User: Which surface of the target does this minibinder cover? The target is an HTH cro/C1-type domain-containing protein from Mobiluncus mulieris.

Target sequence: MKPNAFTVDTLISGEVRAEMARQKIGVIDLVAETSLTRNQLNDRINGRYQFSFGELDEVARVLGTSSIKIIQSARERAETQSPTTDRSAA

Starting binder: SLEEAKRLAEEVVDEAKNSPNKFIYFVFALDELLDELKRDGFSKDDLKAAVKLAFDKFKEYMDKNNVKEVTDEQFEEARKFFMDEVDKMFANQ

Backbone model:
């Protein structure tokens, strides 16, 4: 089953959290380096609110990557967590 | 076949148009499509044609509907990223 737009946004938030963990970059570091407030970052990182493309790009720069690469990584990680997508409706 | 790759690229564009985060969805879905096409044995040229068609169609949509989700520079950077990605996918052959 292919993900809808909300599922994609959730996967992206998860990938941002994964990248933050891999690089040991916290919300405090993101507040210091982006235009986003602590509350805005918490809402987006925890998946309560979606990133805009521009917001994702700001966060990606701090993580040393790009919006496109984060989106690609989110898709690849989702594929790894579900290596055989079950397309049957049963 | 080349025609199937193009048809699937058009489906990605149609799905992205119906998404609230259109360009993010477009990038996600196109990356998934390219991975599927590679696994299904499509040629490098087929994948590049799919990328070209998808970006051309999405650009037409954005221009016609005044969608300003990304700048022209960001859009072209993504196009180049995917063309390079196709080259990388086939670099080990």
């Amino acid at each position: 089953m292919k993900p809808n737009a909300f599922t994609v946004d959730t996967l992206i938030s998860g990938e941002v959290r994964a990248e933050m963990a891999r690089q040991k970059i916290g919300v405090i570091d993101l507040v210091a380096e982006t235009s986003l407030t602590r509350n805005q970052l918490n809402d987006r990182i925890n998946g309560r609110y979606q990133f805009s493309f521009g917001e994702l790009d700001e966060v990606a720069r701090v993580l040393g990557t790009s919006s496109i690469k984060i989106i690609q990584s989110a898709r690849e990680r989702a594929e790894t967590q579900s290596p055989t997508t079950d397309r049957s409706a049963a | 076949s080349l025609e199937e790759a193009k048809r699937l690229a058009e489906e990605v564009v149609d799905e992205a148009k119906n998404s609230p985060n259109k360009f993010i969805y477009f990038v996600f879905a196109l990356d998934e499509l390219l991975d599927e096409l590679k696994r299904d044995g499509f040629s490098k040229d087929d994948l590049k044609a799919a990328v070209k068609l998808a970006f051309d169609k999405f650009k037409e949509y954005m221009d016609k509907n005044n969608v300003k989700e990304v700048t022209d520079e960001q859009f072209e950077e993504a196009r180049k990223f995917f063309m390079d990605e196709v080259d990388k996918m086939f670099a080990n052959q």

Advisor: It covers a hydrophobic patch formed by the target's V8, L11, F53, I68 and I71, edged by K2, D9, Q72, R75 and E79. The binder's helix 2 lies across it, with helix 4 alongside. Every structure and binding effect here comes from computation rather than experiment. Each candidate is compared with the parent, the best design so far.

User: Binder I24, in helix 2, rests against target F53 and I71. Would I24->Y help or hurt?

Advisor: It is predicted to hurt badly. Tyrosine reaches further, adding target I12 and L56 and hydrogen bonds to the backbone of F51 and S52. However, binder N21 trades its bonds to target D9 and F51 for one to Q50. The ring is probably too bulky, disturbing its neighbour.

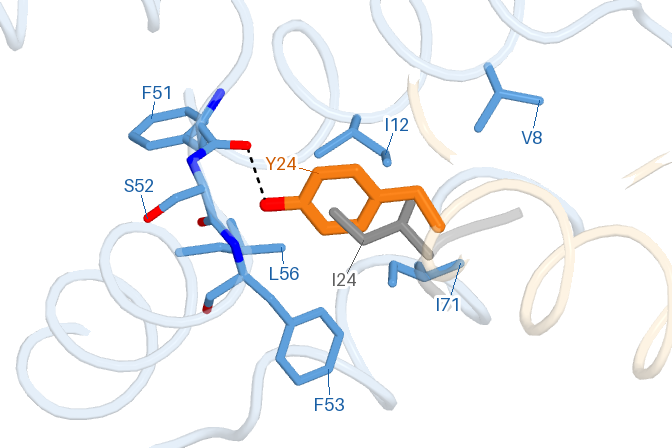
I24->Y near target I12, F53 and I71, with the old side chain gray, the new one orange and target residues blue. Each close-up shows one of several predicted models, with close polar atoms joined by dashes; some don't hold up in repeat predictions, and the text doesn't count them.

User: Binder F28, in helix 2, nestles among target P3, V8, L11, I71, A74 and R75. Does F28->E make the binder stick better?

Advisor: No, predicted binding is far worse. Glutamate keeps only target V8 and R75 and sits near the like-charged D9. Replacing a ring with a charge in such greasy surroundings is probably costly.

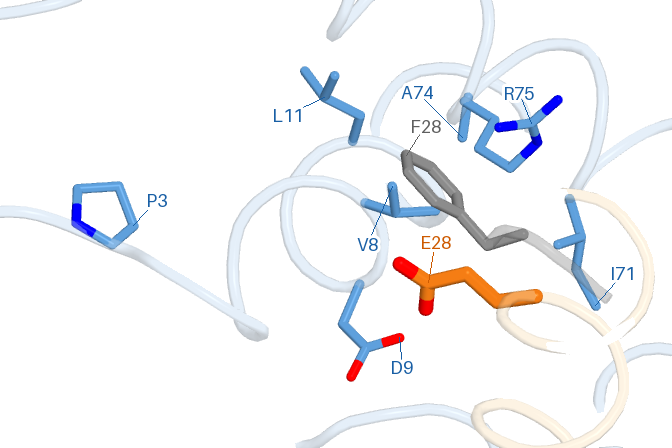
F28->E among target V8, D9, L11, I71 and R75.

User: Binder E85, in helix 4, hydrogen-bonds to target Q72. Is E85->H affinity-enhancing, affinity-reducing or neutral?

Advisor: Neutral, as modelled, so the parent stays. Histidine makes the same bond, suggesting the negative charge is dispensable.

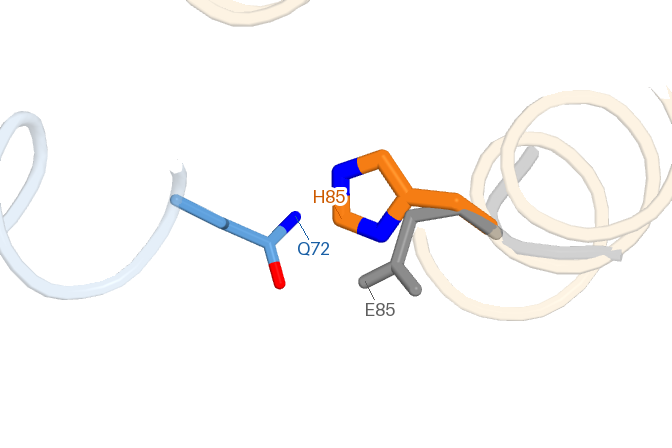
E85->H beside target Q72.

User: Back at binder I24, against target F53 and I71, what is your verdict on I24->V: a help, a hindrance or neither?

Advisor: A predicted help, and this candidate becomes the parent. Valine touches the same residues, so the contacts don't explain the gain. Given the tyrosine result, a smaller side chain may simply seat more comfortably.

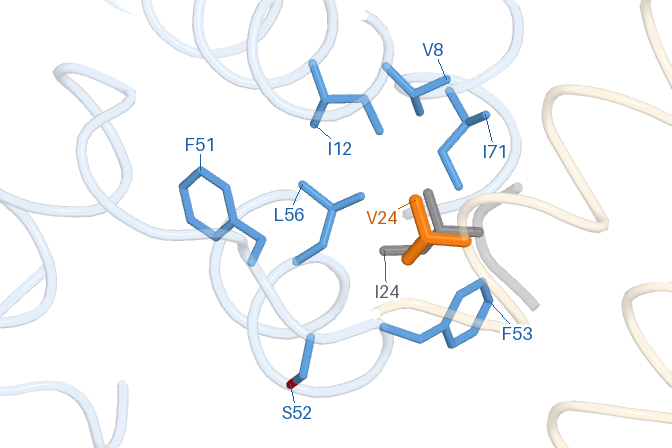
I24->V near target I12, F53 and I71.

User: Binder F81, in helix 4, lies against target I68 and K69. True or false: F81->L would cost some binding.

Advisor: True, binding is predicted to fall. Leucine retains target I68 but loses K69, and binder V24 slips off target I71. The broad ring probably covers this surface better.

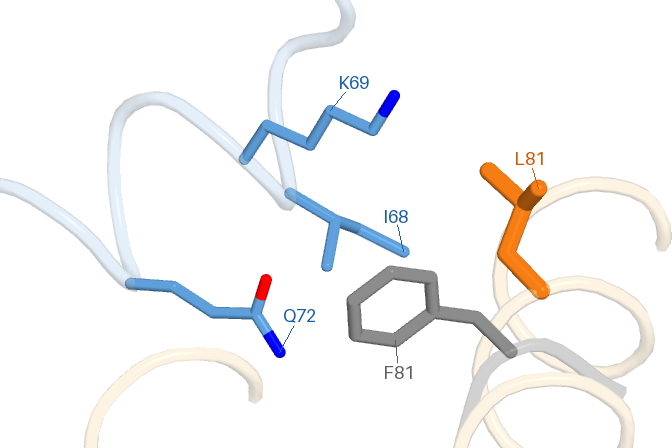
F81->L near target I68, K69 and Q72.

User: Binder E77, also in helix 4, has no lasting contact with the target. Would E77->D help or hurt?

Advisor: Neither, in the prediction, so it is not kept. Aspartate also stays clear of the target, which probably explains why shortening the side chain matters little.

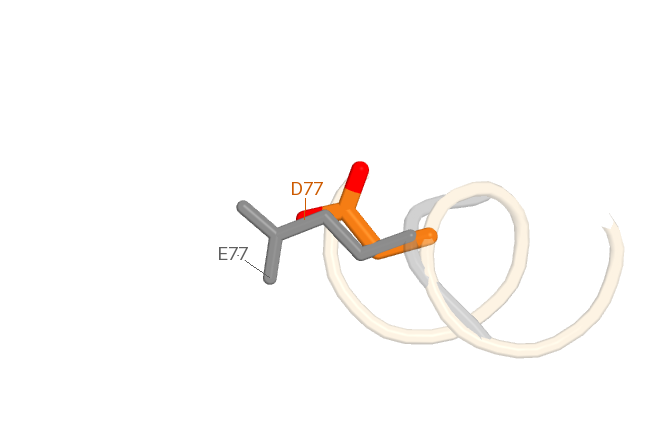
E77->D, with no target residue near enough to draw.

User: In the parent, helix 2's Y25 touches target P3 and V8 and hydrogen-bonds to the P3 backbone. Does Y25->W improve binding?

Advisor: No, computed binding gets worse. Tryptophan spreads onto target N4 and A5 but drops the backbone bond, and binder E15 loses target K2. The added surface apparently cannot replace a well-placed hydroxyl.

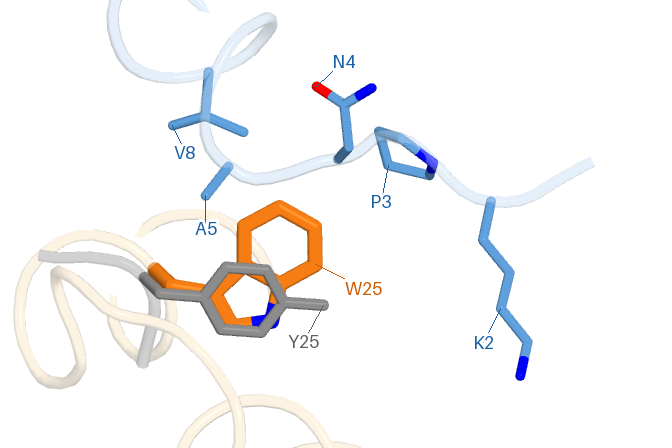
Y25->W near target P3, N4, A5 and V8.

User: Binder F23, in helix 2, leans on target F53. How would you classify F23->L?

Advisor: As affinity-reducing, by prediction. Leucine still meets target F53, but elsewhere binder Y25 loses its bond to target P3, and binder R39 its salt bridge to target E79. Ring-to-ring packing may hold the helix in a better position.

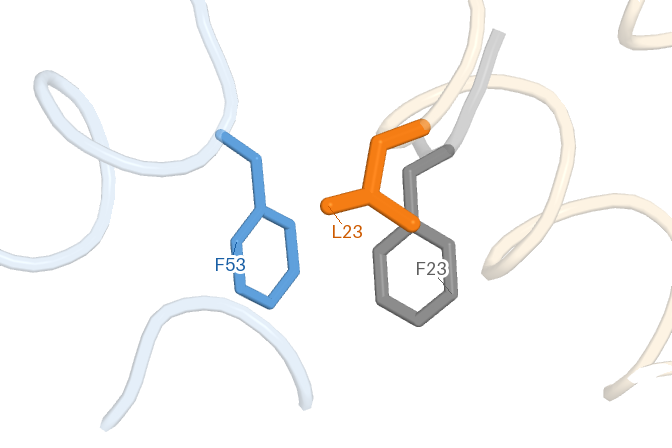
F23->L beside target F53.

User: Binder N21, in the loop before helix 2, touches target Q50 and hydrogen-bonds to D9 and the F51 backbone. Is N21->M a help, a hindrance or neither?

Advisor: A predicted hindrance. Methionine lies against target V8, D9 and Q50 but makes neither hydrogen bond. That probably leaves polar groups covered without a partner.

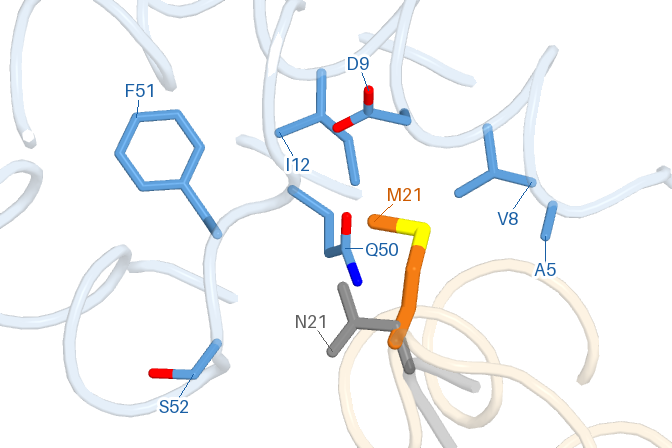
N21->M near target V8, D9, Q50 and F51.

User: Take binder F81 again, on target I68 and K69. True or false: F81->K would weaken binding.

Advisor: True, the model expects a loss. Like leucine, lysine keeps only target I68. Both results suggest that the ring's breadth matters, and a positive charge near target K69 is unlikely to help.

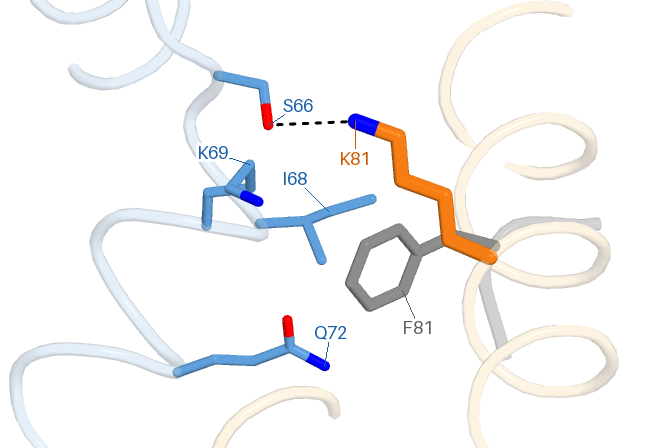
F81->K near target I68, K69 and Q72.

User: The parent's R39, in helix 2, forms a salt bridge with target E79. Would R39->L help or hurt?

Advisor: It hurts greatly in the prediction. Leucine finds no stable contact, and binder D31 no longer packs against target Q72. Arginine may offset the binder's nearby acids as they face target E79, though the contacts only partly explain so large a drop.

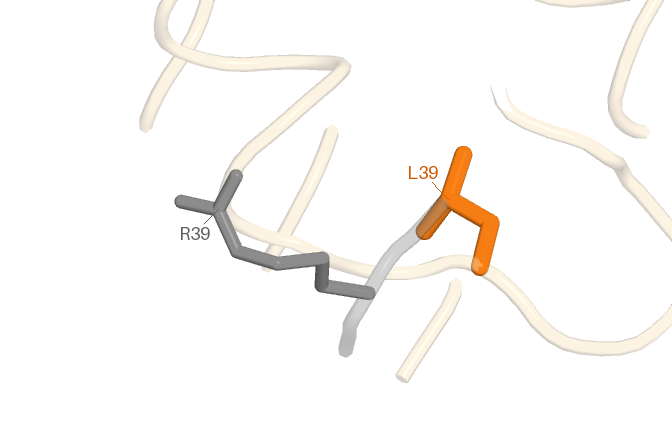
R39->L, with the old binder overlaid on the new pose and no target residue near enough to draw.

User: Binder V27, in helix 2, touches target I71. Does V27->M tighten binding?

Advisor: No, it is predicted to loosen it. Methionine adds target F53 and I68, while binder E15 loses its salt bridge to target K2. The longer chain may crowd a close-fitting spot.

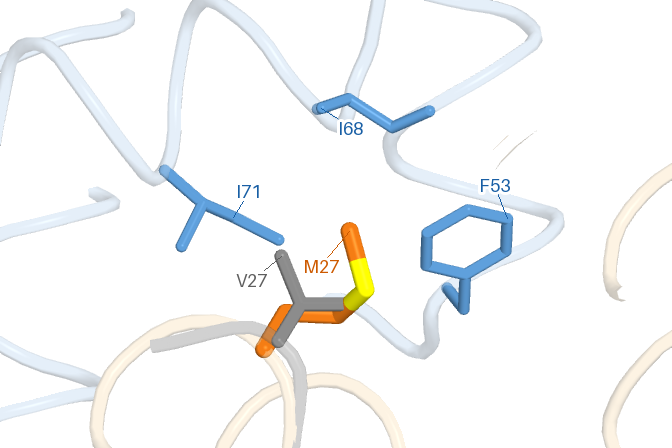
V27->M among target F53, I68 and I71.

User: Binder F28 now contacts target P3, V8, L11, I71 and R75. Is F28->Y enhancing, reducing or neutral?

Advisor: Predicted to enhance affinity, so it joins V24 in the parent. Tyrosine keeps all those partners except P3, and binder E15 and E32 gain salt bridges to target R87. Unlike glutamate, it preserves the ring. Its hydroxyl shows no hydrogen bond, so the benefit may be indirect.

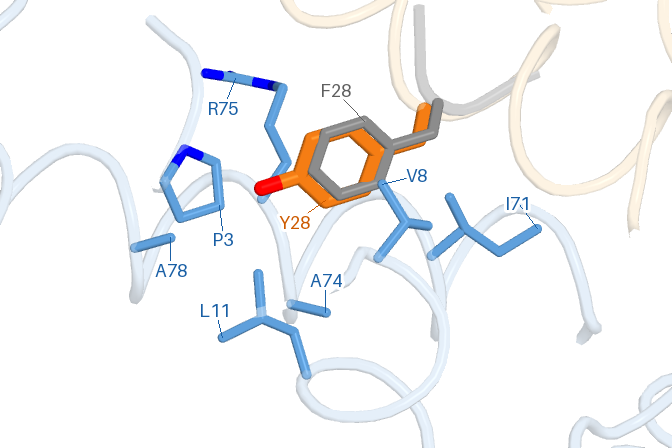
F28->Y among target V8, L11, I71 and R75.

User: Binder E15, in helix 1, lies against target K2 and forms salt bridges with K2 and R87. What is your verdict on E15->A?

Advisor: Neither help nor hindrance is predicted, so E15 stays. Alanine still touches target K2, and binder E11 picks up the salt bridge to it, perhaps compensating.

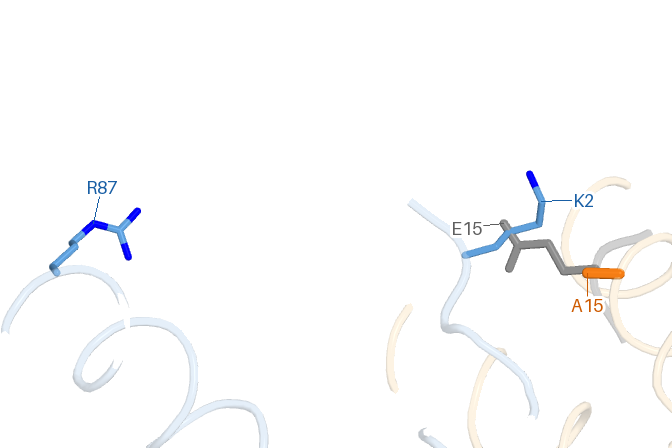
E15->A near target K2 and R87.

User: Binder E32, in helix 2, rests on target R75, pairs with R87 and sits near the like-charged E79. True or false: E32->I would cost binding.

Advisor: True, by the prediction. Isoleucine contacts target K2 and R75, while the salt bridges from binder E15 to target R87 and binder R39 to target E79 disappear. A greasy side chain probably suits this polar rim poorly.

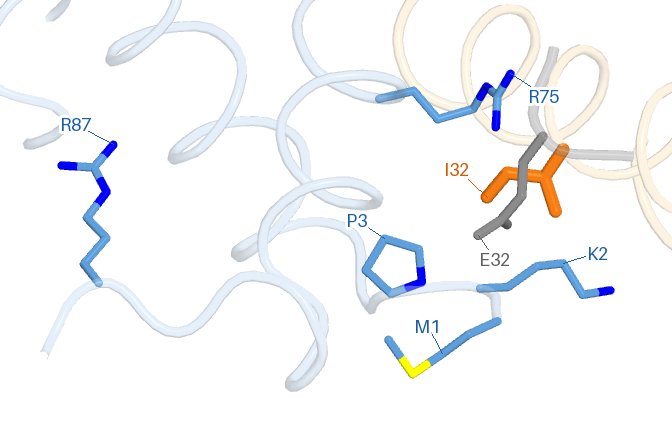
E32->I near target K2, R75 and R87.

User: For that same E32, near target R75, E79 and R87, would E32->P help or hurt?

Advisor: It is expected to hurt severely. Proline touches only target R75, and the same neighbouring salt bridges vanish. Lacking a backbone NH, it probably also distorts helix 2.

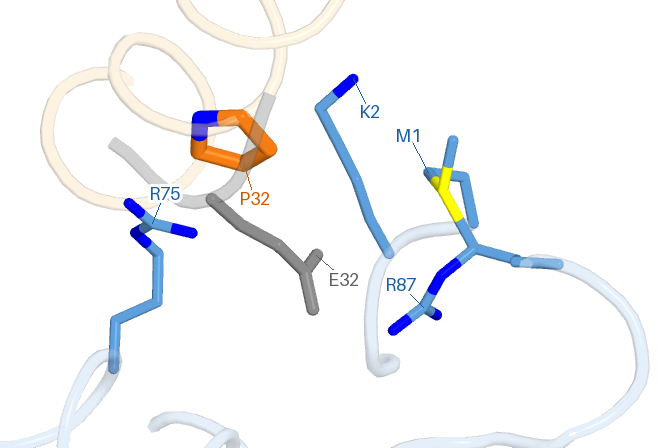
E32->P near target K2, R75 and R87.

User: Binder V70, in a loop, touches target F53. Does V70->S strengthen binding?

Advisor: No, predicted binding stays roughly where it was, and the parent stands. Serine lets go of target F53, suggesting that contact is peripheral. Binder R39's bridge to target E79 also goes, so that bridge alone may not explain arginine's value.

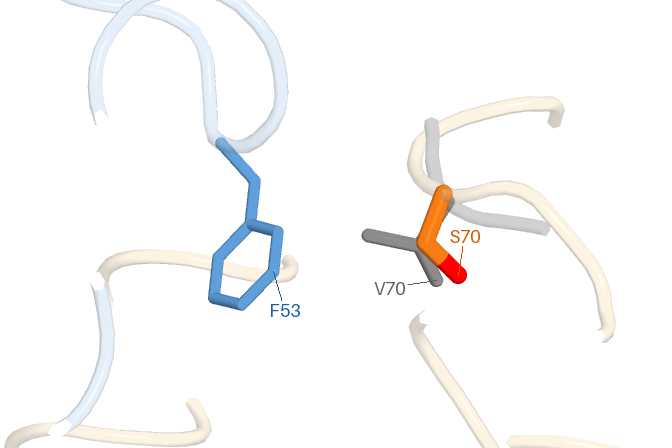
V70->S beside target F53.

User: Binder E32 still sits by target R75 and E79, paired with R87. How would you classify E32->Q?

Advisor: As affinity-enhancing in the model, and it is carried forward. Glutamine gives up the salt bridge but keeps target R75 and hydrogen-bonds to the M1 backbone, while binder A29 gains target P3. It probably relieves repulsion from target E79 while remaining polar and helix-friendly, a combination isoleucine and proline lack.

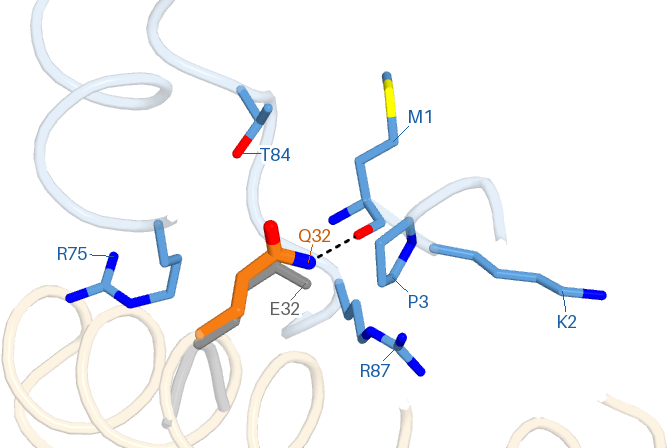
E32->Q near target M1, P3, R75 and R87.

User: Which design comes out best overall?

Advisor: The one carrying I24->V + F28->Y + E32->Q. It is predicted to bind far better than the start, with a confidently modelled interface.

Final binder: SLEEAKRLAEEVVDEAKNSPNKFVYFVYALDQLLDELKRDGFSKDDLKAAVKLAFDKFKEYMDKNNVKEVTDEQFEEARKFFMDEVDKMFANQ

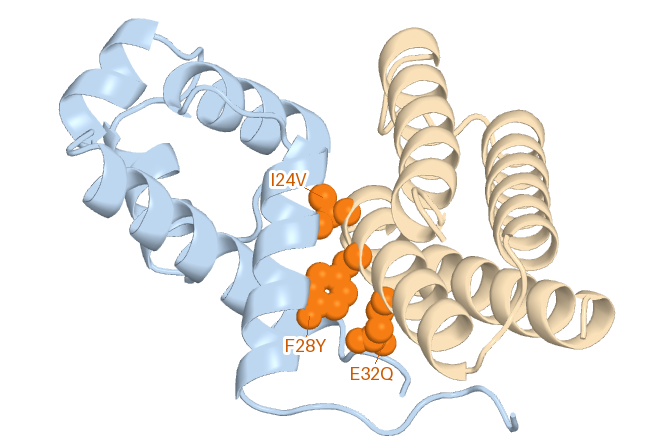
The final complex, with the target pale blue, the binder pale orange and the side chains that differ from the start as orange spheres.

User: So what does this target want from a binder?

Advisor: The predictions favor a closely fitted hydrophobic core on helix 2. Small valines at binder positions 24 and 27 suit target F53 and I71, while a ring at 28, preferably tyrosine, covers target V8, L11, I71 and R75. Phenylalanines at binder 23 and 81 suit target F53 and the I68 and K69 surface, respectively.

Around that core, they favor specific polar partners: binder N21 for target D9 and the F51 backbone, binder Y25 for the target P3 backbone, neutral Q32 beside target R75, and binder R39 facing target E79. Binder positions 15, 70, 77 and 85 tolerate the substitutions tried.

They argue against extra bulk at binder 24, 25 or 27, even when it adds contacts, and against an acid at 28, losing the rings at 23 or 81, greasy replacements at 21, 32 or 39, and proline within helix 2.